# Nanobody recognition of a helix-turn-helix protein

The target is a helix-turn-helix type 11 domain-containing protein from Nostocaceae. Its binding site combines helical surfaces with neighbouring loops.

Target sequence: MTQVNCSTEVRERTEIIISSDMISLYEKQFSRQEVAKELNISVRTLTRYLEFAIGLIPDLSVYVDEFGTLNRRRIDSCHVEYLREVTDLLKNFSKERVISILTRKYSPIEND

Starting nanobody: EVQLVESGGGLVQAGGSLRLSCVASGITIRRRALAWYRQPPGNERDWVATINFKFTFYADSVKGRFTVSRDNAKNTLYLQMNSLEPEDTATYYCWDVHSDIWGQGTLVTVSS

Predicted starting complex, target first:
Amino acid sequence: MTQVNCSTEVRERTEIIISSDMISLYEKQFSRQEVAKELNISVRTLTRYLEFAIGLIPDLSVYVDEFGTLNRRRIDSCHVEYLREVTDLLKNFSKERVISILTRKYSPIEND
Amino acid sequence: EVQLVESGGGLVQAGGSLRLSCVASGITIRRRALAWYRQPPGNERDWVATINFKFTFYADSVKGRFTVSRDNAKNTLYLQMNSLEPEDTATYYCWDVHSDIWGQGTLVTVSS
């Protein structure tokens, strides 16, 4: 439980009284090499998984530039758990199955 | 409720092109996750492509040859199939990822 959740609830708490240590934790960014090491995969594999995940998880859209290409942004600490989820799913399921799982979990549905 | 009706299948020579349509009712396809599957004669259903709110994902066997698009005004999903091969012979199905509803399928036969 060392990773920061970027939920609205966490942001509301940090607006009350926040120490510099807590602000640093919530704003921490990691290199792709650091994230790959944490997830026990190669940097090349992490890049492929991020390219796959940006199409499935809306919060990861910050890693896409205006041309639809993966940008060079360092990984926000709160997004590491998304990448862990993608990594774990791809180790256990086919690409097609992972697309369906993540789509059902994260894709918006218009209510008409 | 949700109904998906595929059309546009037929007989085509290898190297040719064909466009399939999937007309939806009971849902609005805008930003909705939808997929194309195919079932070759005597075989299991194979995933072809999935489109969601932002990205389209393709099976390796069809990348570069097939393109998914949608027309929100007509509430219709398309599959453009180019450079068709006899191995593409199958009944093609449209699938709504969210409701788990399938169309009845449209047959594509690619002759050598």

The site includes target F52, G55, L56 and P58, a helical stretch from K95 to R104, and loop residues such as S107 and I109. Numbering is sequential along each chain and follows no antibody scheme. All structures and outcomes here are computed, not measured. Mutations always refer to the binder, and each candidate is compared with the baseline, the best design so far.

## 1. Positions 28, 52 and 57

Where T28→N, N52→Q and F57→P are made, predicted affinity falls sharply. No reliable pose emerges. In the baseline, binder N52 hydrogen-bonds to the target's G55 backbone, while binder F57 packs against target F52, G55, L56 and I99. Proline probably cannot cover that hydrophobic patch, although the mutations are not separated.

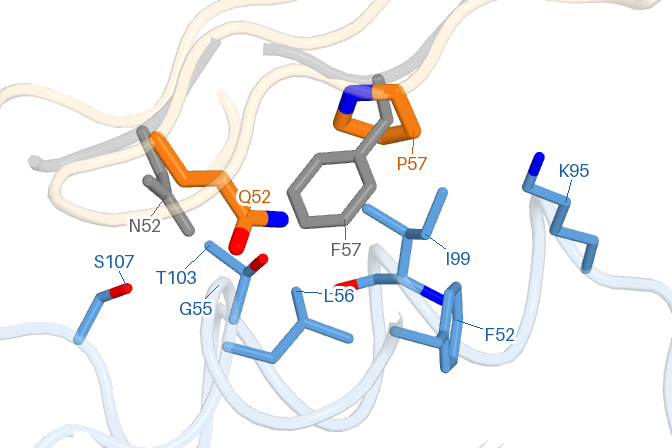
N52→Q and F57→P overlaid on the baseline pose near target F52, G55, L56 and I99, with old side chains gray, new ones orange and target residues blue. Only one of the repeated predictions is pictured each time, with dashes for its possible hydrogen bonds; the text follows the consensus of the predictions, so the two can differ.

## 2. Positions 31, 55 and 100

R31→N, F55→S and D100→V are predicted to make binding much worse. The complex is uncertain. Binder R31 and D100 only graze the target, whereas F55 rests on target I54 and G55, packing that a small serine may lose.

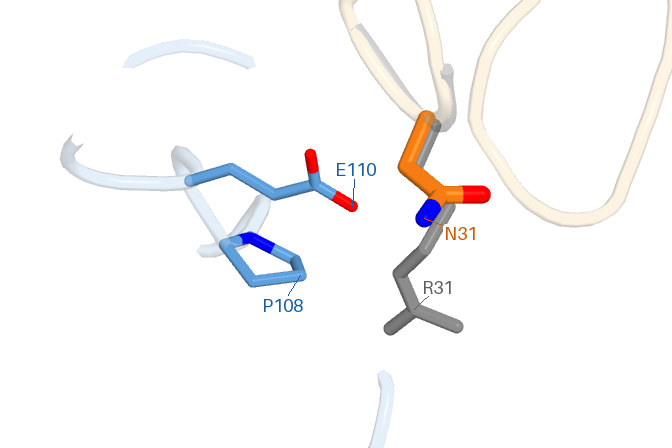
R31→N overlaid on the baseline pose near target P108 and E110.

## 3. Positions 30, 58 and 100

Under R30→Y, Y58→E and D100→V, the modelled interaction is strongly disfavoured. The binder finds no dependable placement. The original residues merely brush target E110, K95 and R104, respectively, so their contacts do not explain the loss.

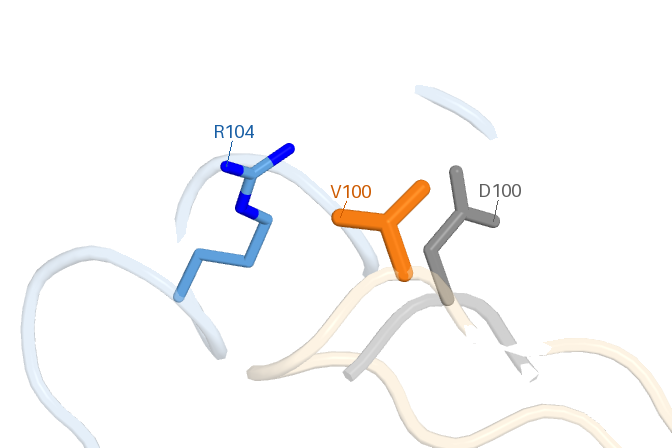
D100→V beside target R104.

## 4. Positions 33 and 100

A33→Q with D100→E is classed as strongly affinity-reducing in the prediction. The pose is unresolved. Glutamate preserves the charge at binder position 100, but glutamine adds bulk where A33 just reaches target T103, suggesting crowding.

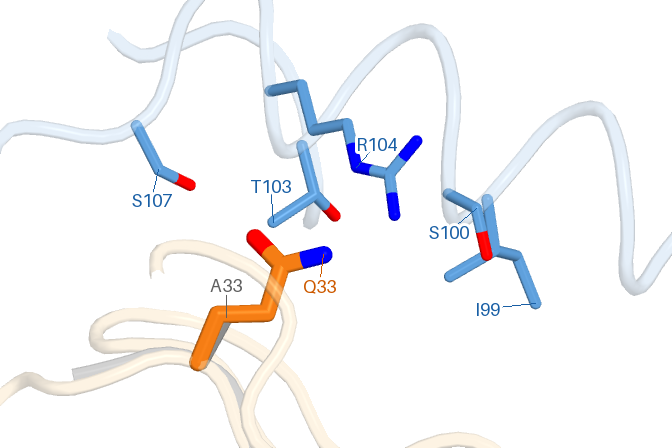
A33→Q overlaid on the baseline pose near target S100, T103 and R104.

## 5. Positions 54, 55 and 98

With K54→Q, F55→Q and H98→T in place, the nanobody is expected to bind worse. Its placement is doubtful. Binder K54 and H98 make only marginal contacts, leaving F55's packing on target I54 and G55 as the clearest thing at stake.

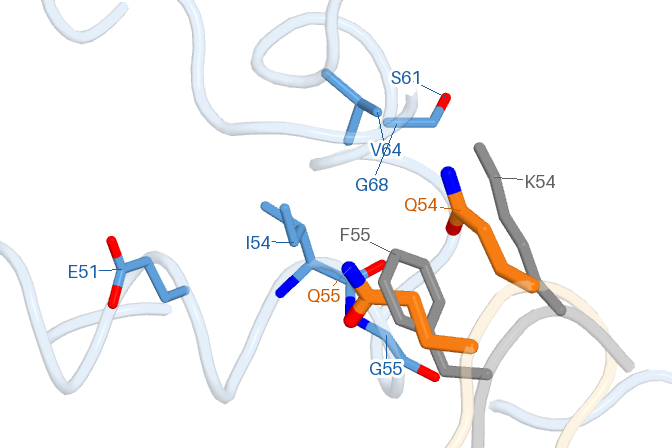
F55→Q and K54→Q near target I54, G55 and S61.

## 6. Positions 31, 50 and 52

Where R31→Y, T50→N and N52→Y are introduced, computed affinity drops steeply. No convincing complex forms. Binder T50 packs on target I99, which may suit the more polar asparagine poorly, and tyrosine may be too large where N52 bonds to the target backbone.

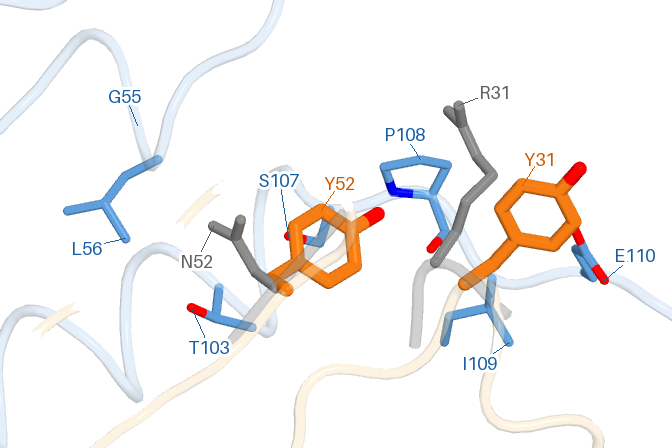
N52→Y and R31→Y overlaid on the baseline pose near target G55, L56, P108 and E110.

## 7. Positions 53, 54 and 55

F53→K, K54→R and F55→G make predicted binding far weaker. The docking is unsettled. CDR2 gives up the rings that pack on target P58 and P108 (F53) and on I54 and G55 (F55), and glycine may also loosen the loop.

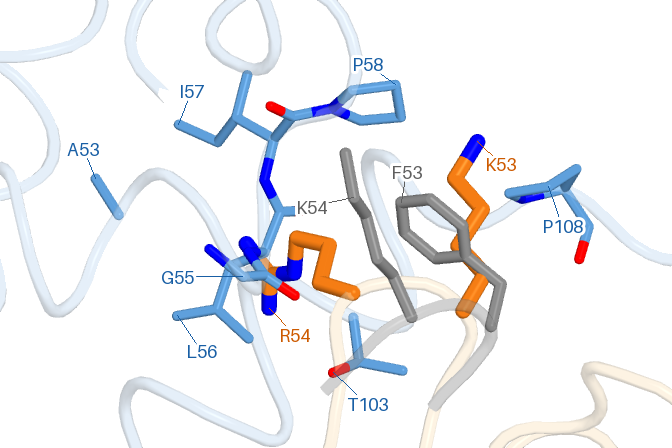
F53→K and K54→R overlaid on the baseline pose near target P58 and P108.

## 8. Positions 50, 55 and 98

Under T50→M, F55→N and H98→V, association is predicted to be much less favourable. There is no trustworthy pose. Methionine may overfill the space between binder position 50 and target I99, but the simultaneous changes leave the cause open.

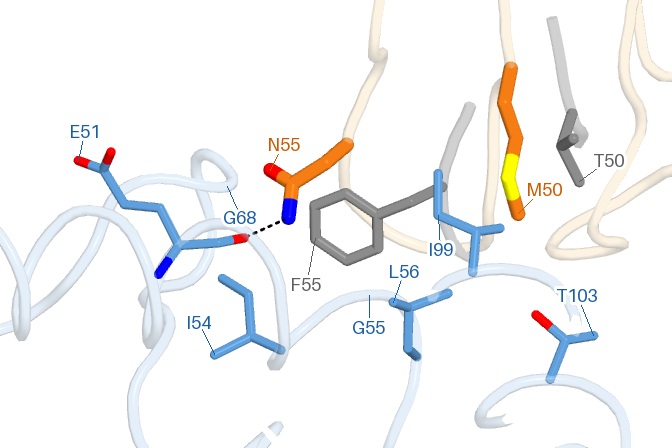
F55→N and T50→M near target I54, G55 and I99.

## 9. Positions 30, 53 and 97

The combination R30→K, F53→Y and V97→I is roughly affinity-neutral by prediction. Binder Y53 retains the packing on target P58 and P108. Binder I97 keeps valine's contact with target T103 and its backbone hydrogen bond to R104, and now packs on R104 as binder W95 stops doing so. K30 makes no steady contact. These conservative changes appear to balance, and the starting design remains the baseline.

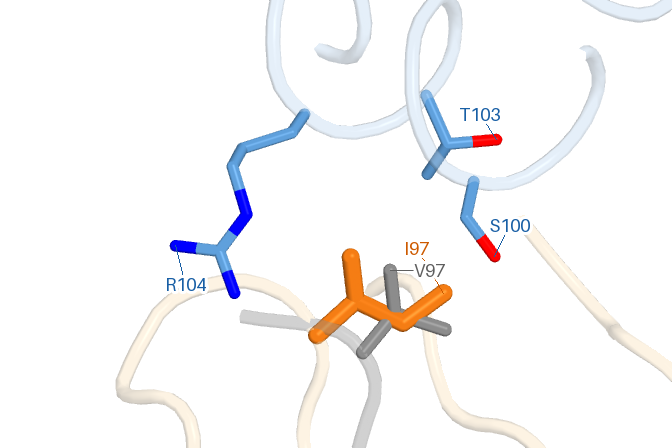
V97→I beside target S100, T103 and R104.

## 10. Positions 52, 53 and 55

With N52→I, F53→R and F55→N in place, the nanobody is expected to bind better. Binder I52 trades a hydrogen bond to the target's G55 backbone for packing on T103. Binder R53 gives up the proline contacts and hydrogen-bonds to target S107, while N55 still packs on G55.

Elsewhere, binder R32 gains packing on target I109 and Y58 a backbone hydrogen bond to K95, while W95 leaves R104. The new nonpolar and polar pairings plausibly outweigh the lost rings, though no mutation earns sole credit. All three enter the baseline.

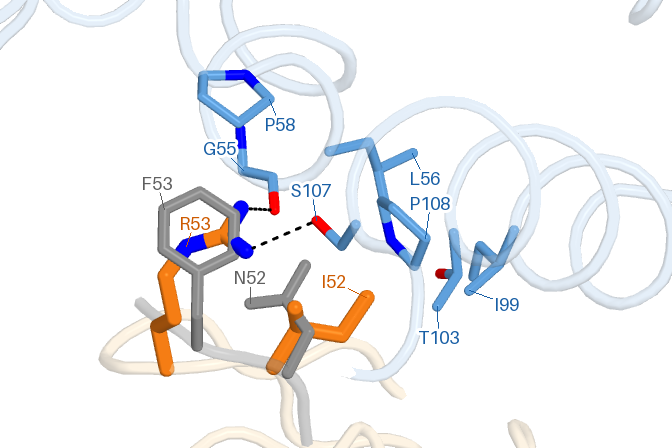
N52→I and F53→R near target G55, P58, T103 and S107.

## 11. Positions 28 and 52

Where T28→D and I52→L are made, predicted affinity is about preserved. Binder position 28 has no steady contact in either form. Leucine packs on target L56 and S107 instead of T103, suggesting that either branched side chain can fit. The baseline keeps T28 and I52.

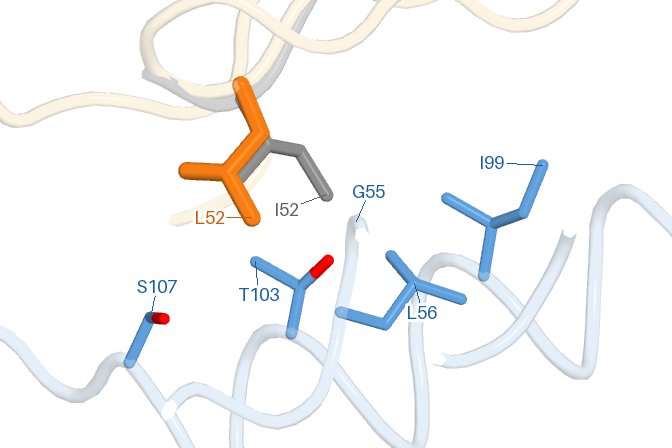
I52→L near target L56, T103 and S107.

## 12. Positions 32, 50 and 97

R32→K, T50→Y and V97→L are predicted to weaken binding greatly. The arrangement is indeterminate. In the baseline, binder R32 packs on target I109, T50 on I99, and V97 on S100, T103 and R104. Tyrosine's bulk or leucine's different branching could upset this fit.

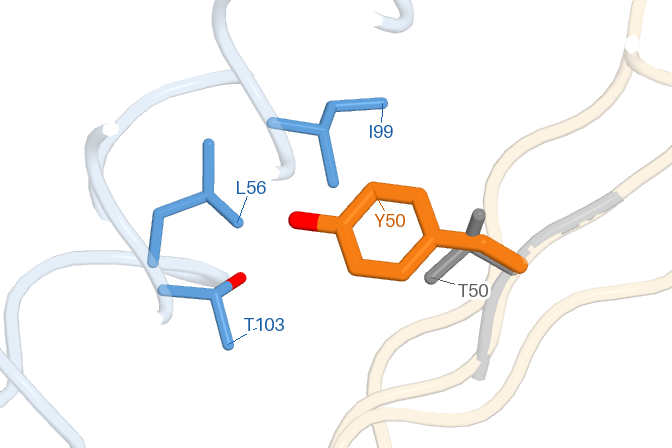
T50→Y overlaid on the baseline pose near target L56, I99 and T103.

## 13. Positions 31, 52 and 98

Under R31→N, I52→H and H98→Y, computed binding is heavily disfavoured. No pose is secure. Asparagine cannot keep the salt bridge that binder R31 now makes with target E110. The new rings may also fit poorly where I52 meets target T103 and H98 meets I109.

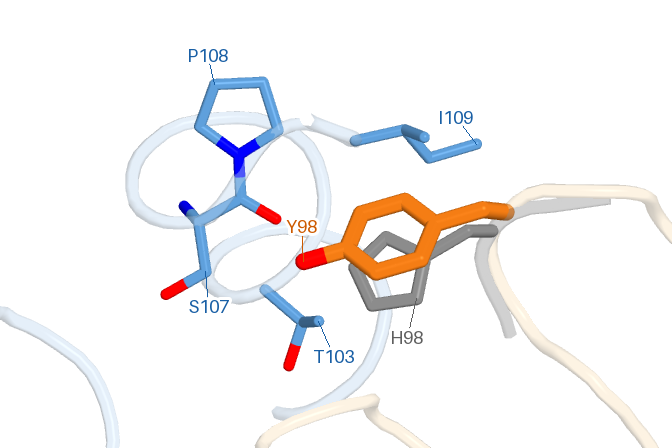
H98→Y overlaid on the baseline pose near target S107, P108 and I109.

## 14. Positions 53, 57 and 97

R53→S, F57→L and V97→I together rate as strongly affinity-reducing in the model. The binding mode is unclear. Since V97→I was tolerated in candidate 9, suspicion falls on serine, probably too short for R53's bond to target S107, and leucine, which offers target F52 and L56 less surface than F57 does.

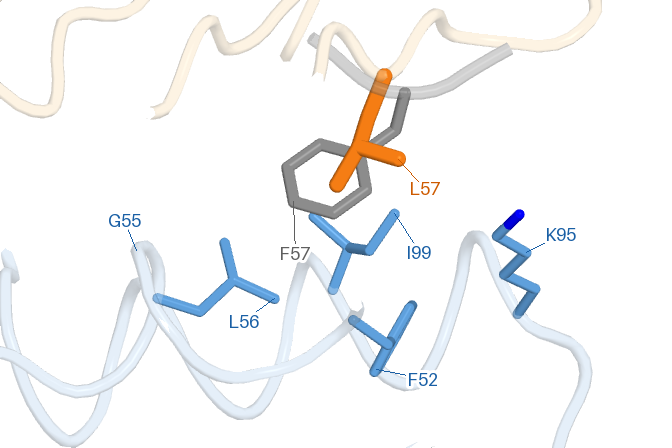
F57→L beside target F52, G55, L56 and I99.

## 15. Positions 33 and 100

With A33→D and D100→E in place, the nanobody is expected to bind far worse. It cannot be placed reliably. Binder D100 has no steady contact, but A33 packs on target T103, where burying a carboxylate would probably be costly. Candidate 4 also contains D100→E, so that mutation cannot be cleared.

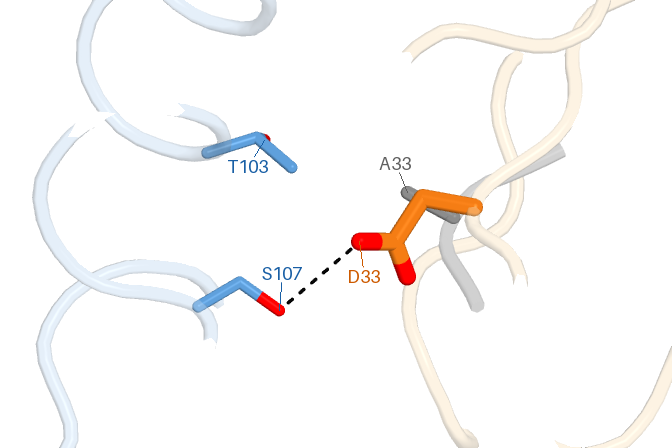
A33→D beside target T103 and S107.

## 16. Positions 52 and 57

Where I52→V and F57→M are made, modelled affinity declines steeply. The pose is again uncertain. Valine shortens the side chain meeting target T103, and methionine replaces a flat ring over the target's hydrophobic patch with a flexible chain. Both could loosen the packing.

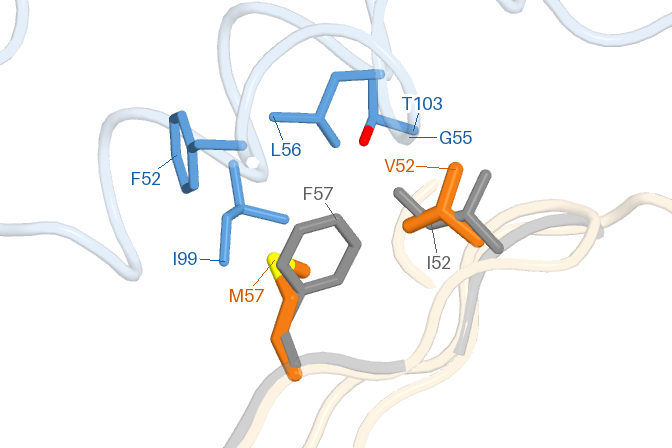
F57→M and I52→V overlaid on the baseline pose near target F52, L56, I99 and T103.

## 17. Positions 33, 52 and 53

A33→G, I52→N and R53→K make predicted binding much poorer. Binder N52 returns to the target's G55 backbone, abandoning T103. Binder G33 scarcely reaches T103, and K53 only grazes S107, without arginine's hydrogen bond.

Binder W95 and H98 gain packing on target S100 and S107, respectively, but W47 and Y58 lose their contacts with target K95. The pattern suggests that the CDR2 contacts given up matter more than those gained.

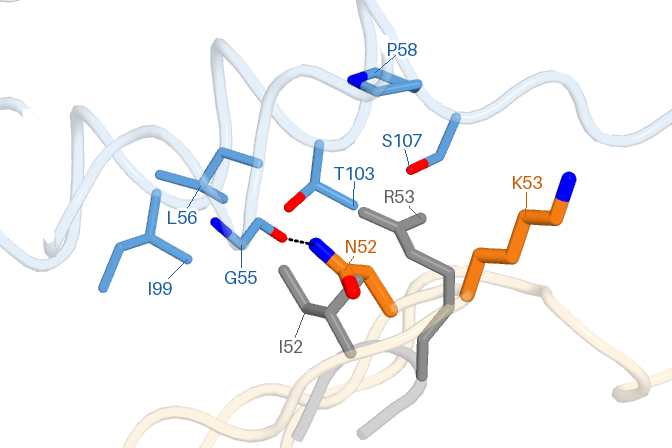
I52→N and R53→K near target G55, T103 and S107.

## 18. Positions 33 and 54

Under A33→G and K54→R, the predicted interaction is strongly favoured. Binder position 54 makes no steady contact as lysine or arginine. Glycine largely gives up alanine's packing on target T103, while binder W95 gains packing on S100, as in candidate 17.

Removing the methyl group may let the target helix settle against CDR3, a benefit perhaps masked earlier by the changes at positions 52 and 53. Neither mutation is tested alone, and both enter the baseline.

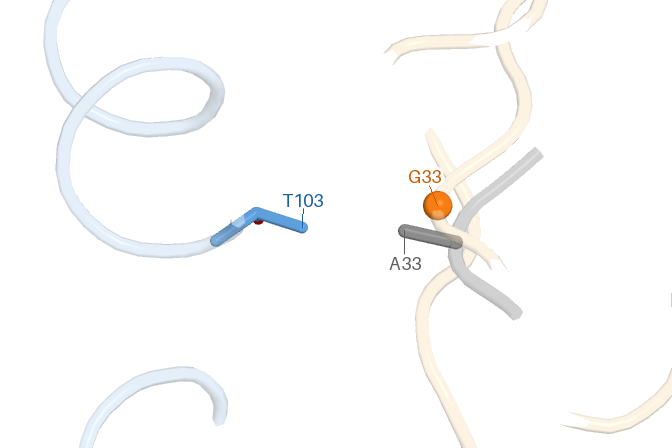
A33→G beside target T103.

## 19. Positions 53, 97 and 98

The set R53→T, V97→T and H98→Y is classed as strongly affinity-reducing by prediction. No credible pose results. In the baseline, binder R53 hydrogen-bonds to target S107, while H98 bonds to the S107 backbone and packs on I109. The replacements probably disturb this network, and T97 brings a hydroxyl to where valine packs on target S100 and T103.

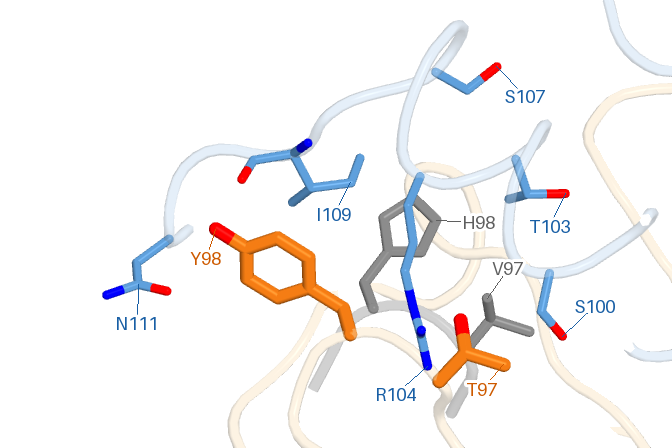
H98→Y and V97→T overlaid on the baseline pose near target S100, T103, S107 and I109.

## The resulting design and the target's preferences

Candidate 18 is the best design overall, carrying A33→G, N52→I, F53→R, K54→R and F55→N. It is predicted to bind far better than the start, with a confidently modelled interface.

Final sequence: EVQLVESGGGLVQAGGSLRLSCVASGITIRRRGLAWYRQPPGNERDWVATIIRRNTFYADSVKGRFTVSRDNAKNTLYLQMNSLEPEDTATYYCWDVHSDIWGQGTLVTVSS

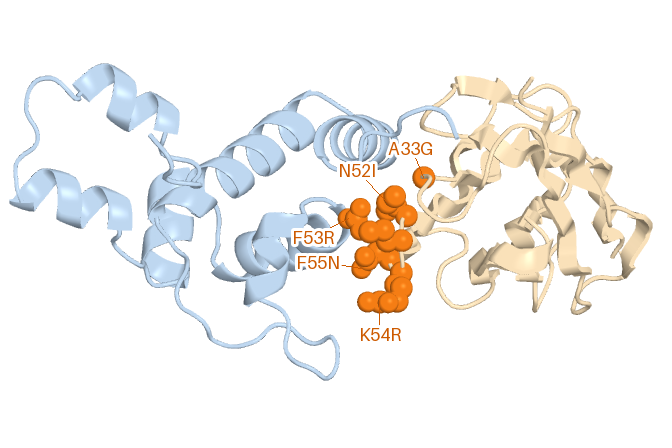
The final complex, with the target pale blue, the binder pale orange and side chains that differ from the start as orange spheres.

The predictions favour a hydrophobic core: binder F57 over target F52, G55, L56 and I99, supported by W47 and a compact T50 against I99. Binder position 52 suits isoleucine or leucine, and N55 suffices against target G55 in this setting. Along the target helix, they favour glycine at binder position 33, W95 against S100, and a β-branched nonpolar residue at 97 whose backbone bonds to R104. At the target loop, they favour binder R53 and H98 hydrogen-bonding to S107, with R32 and H98 packing on I109.

Changes to avoid, on these predictions, are larger or charged residues at binder position 33, bulk at 50, loss of the ring at 57, and shorter replacements for R53. Because every candidate combines mutations, each of these preferences remains an inference.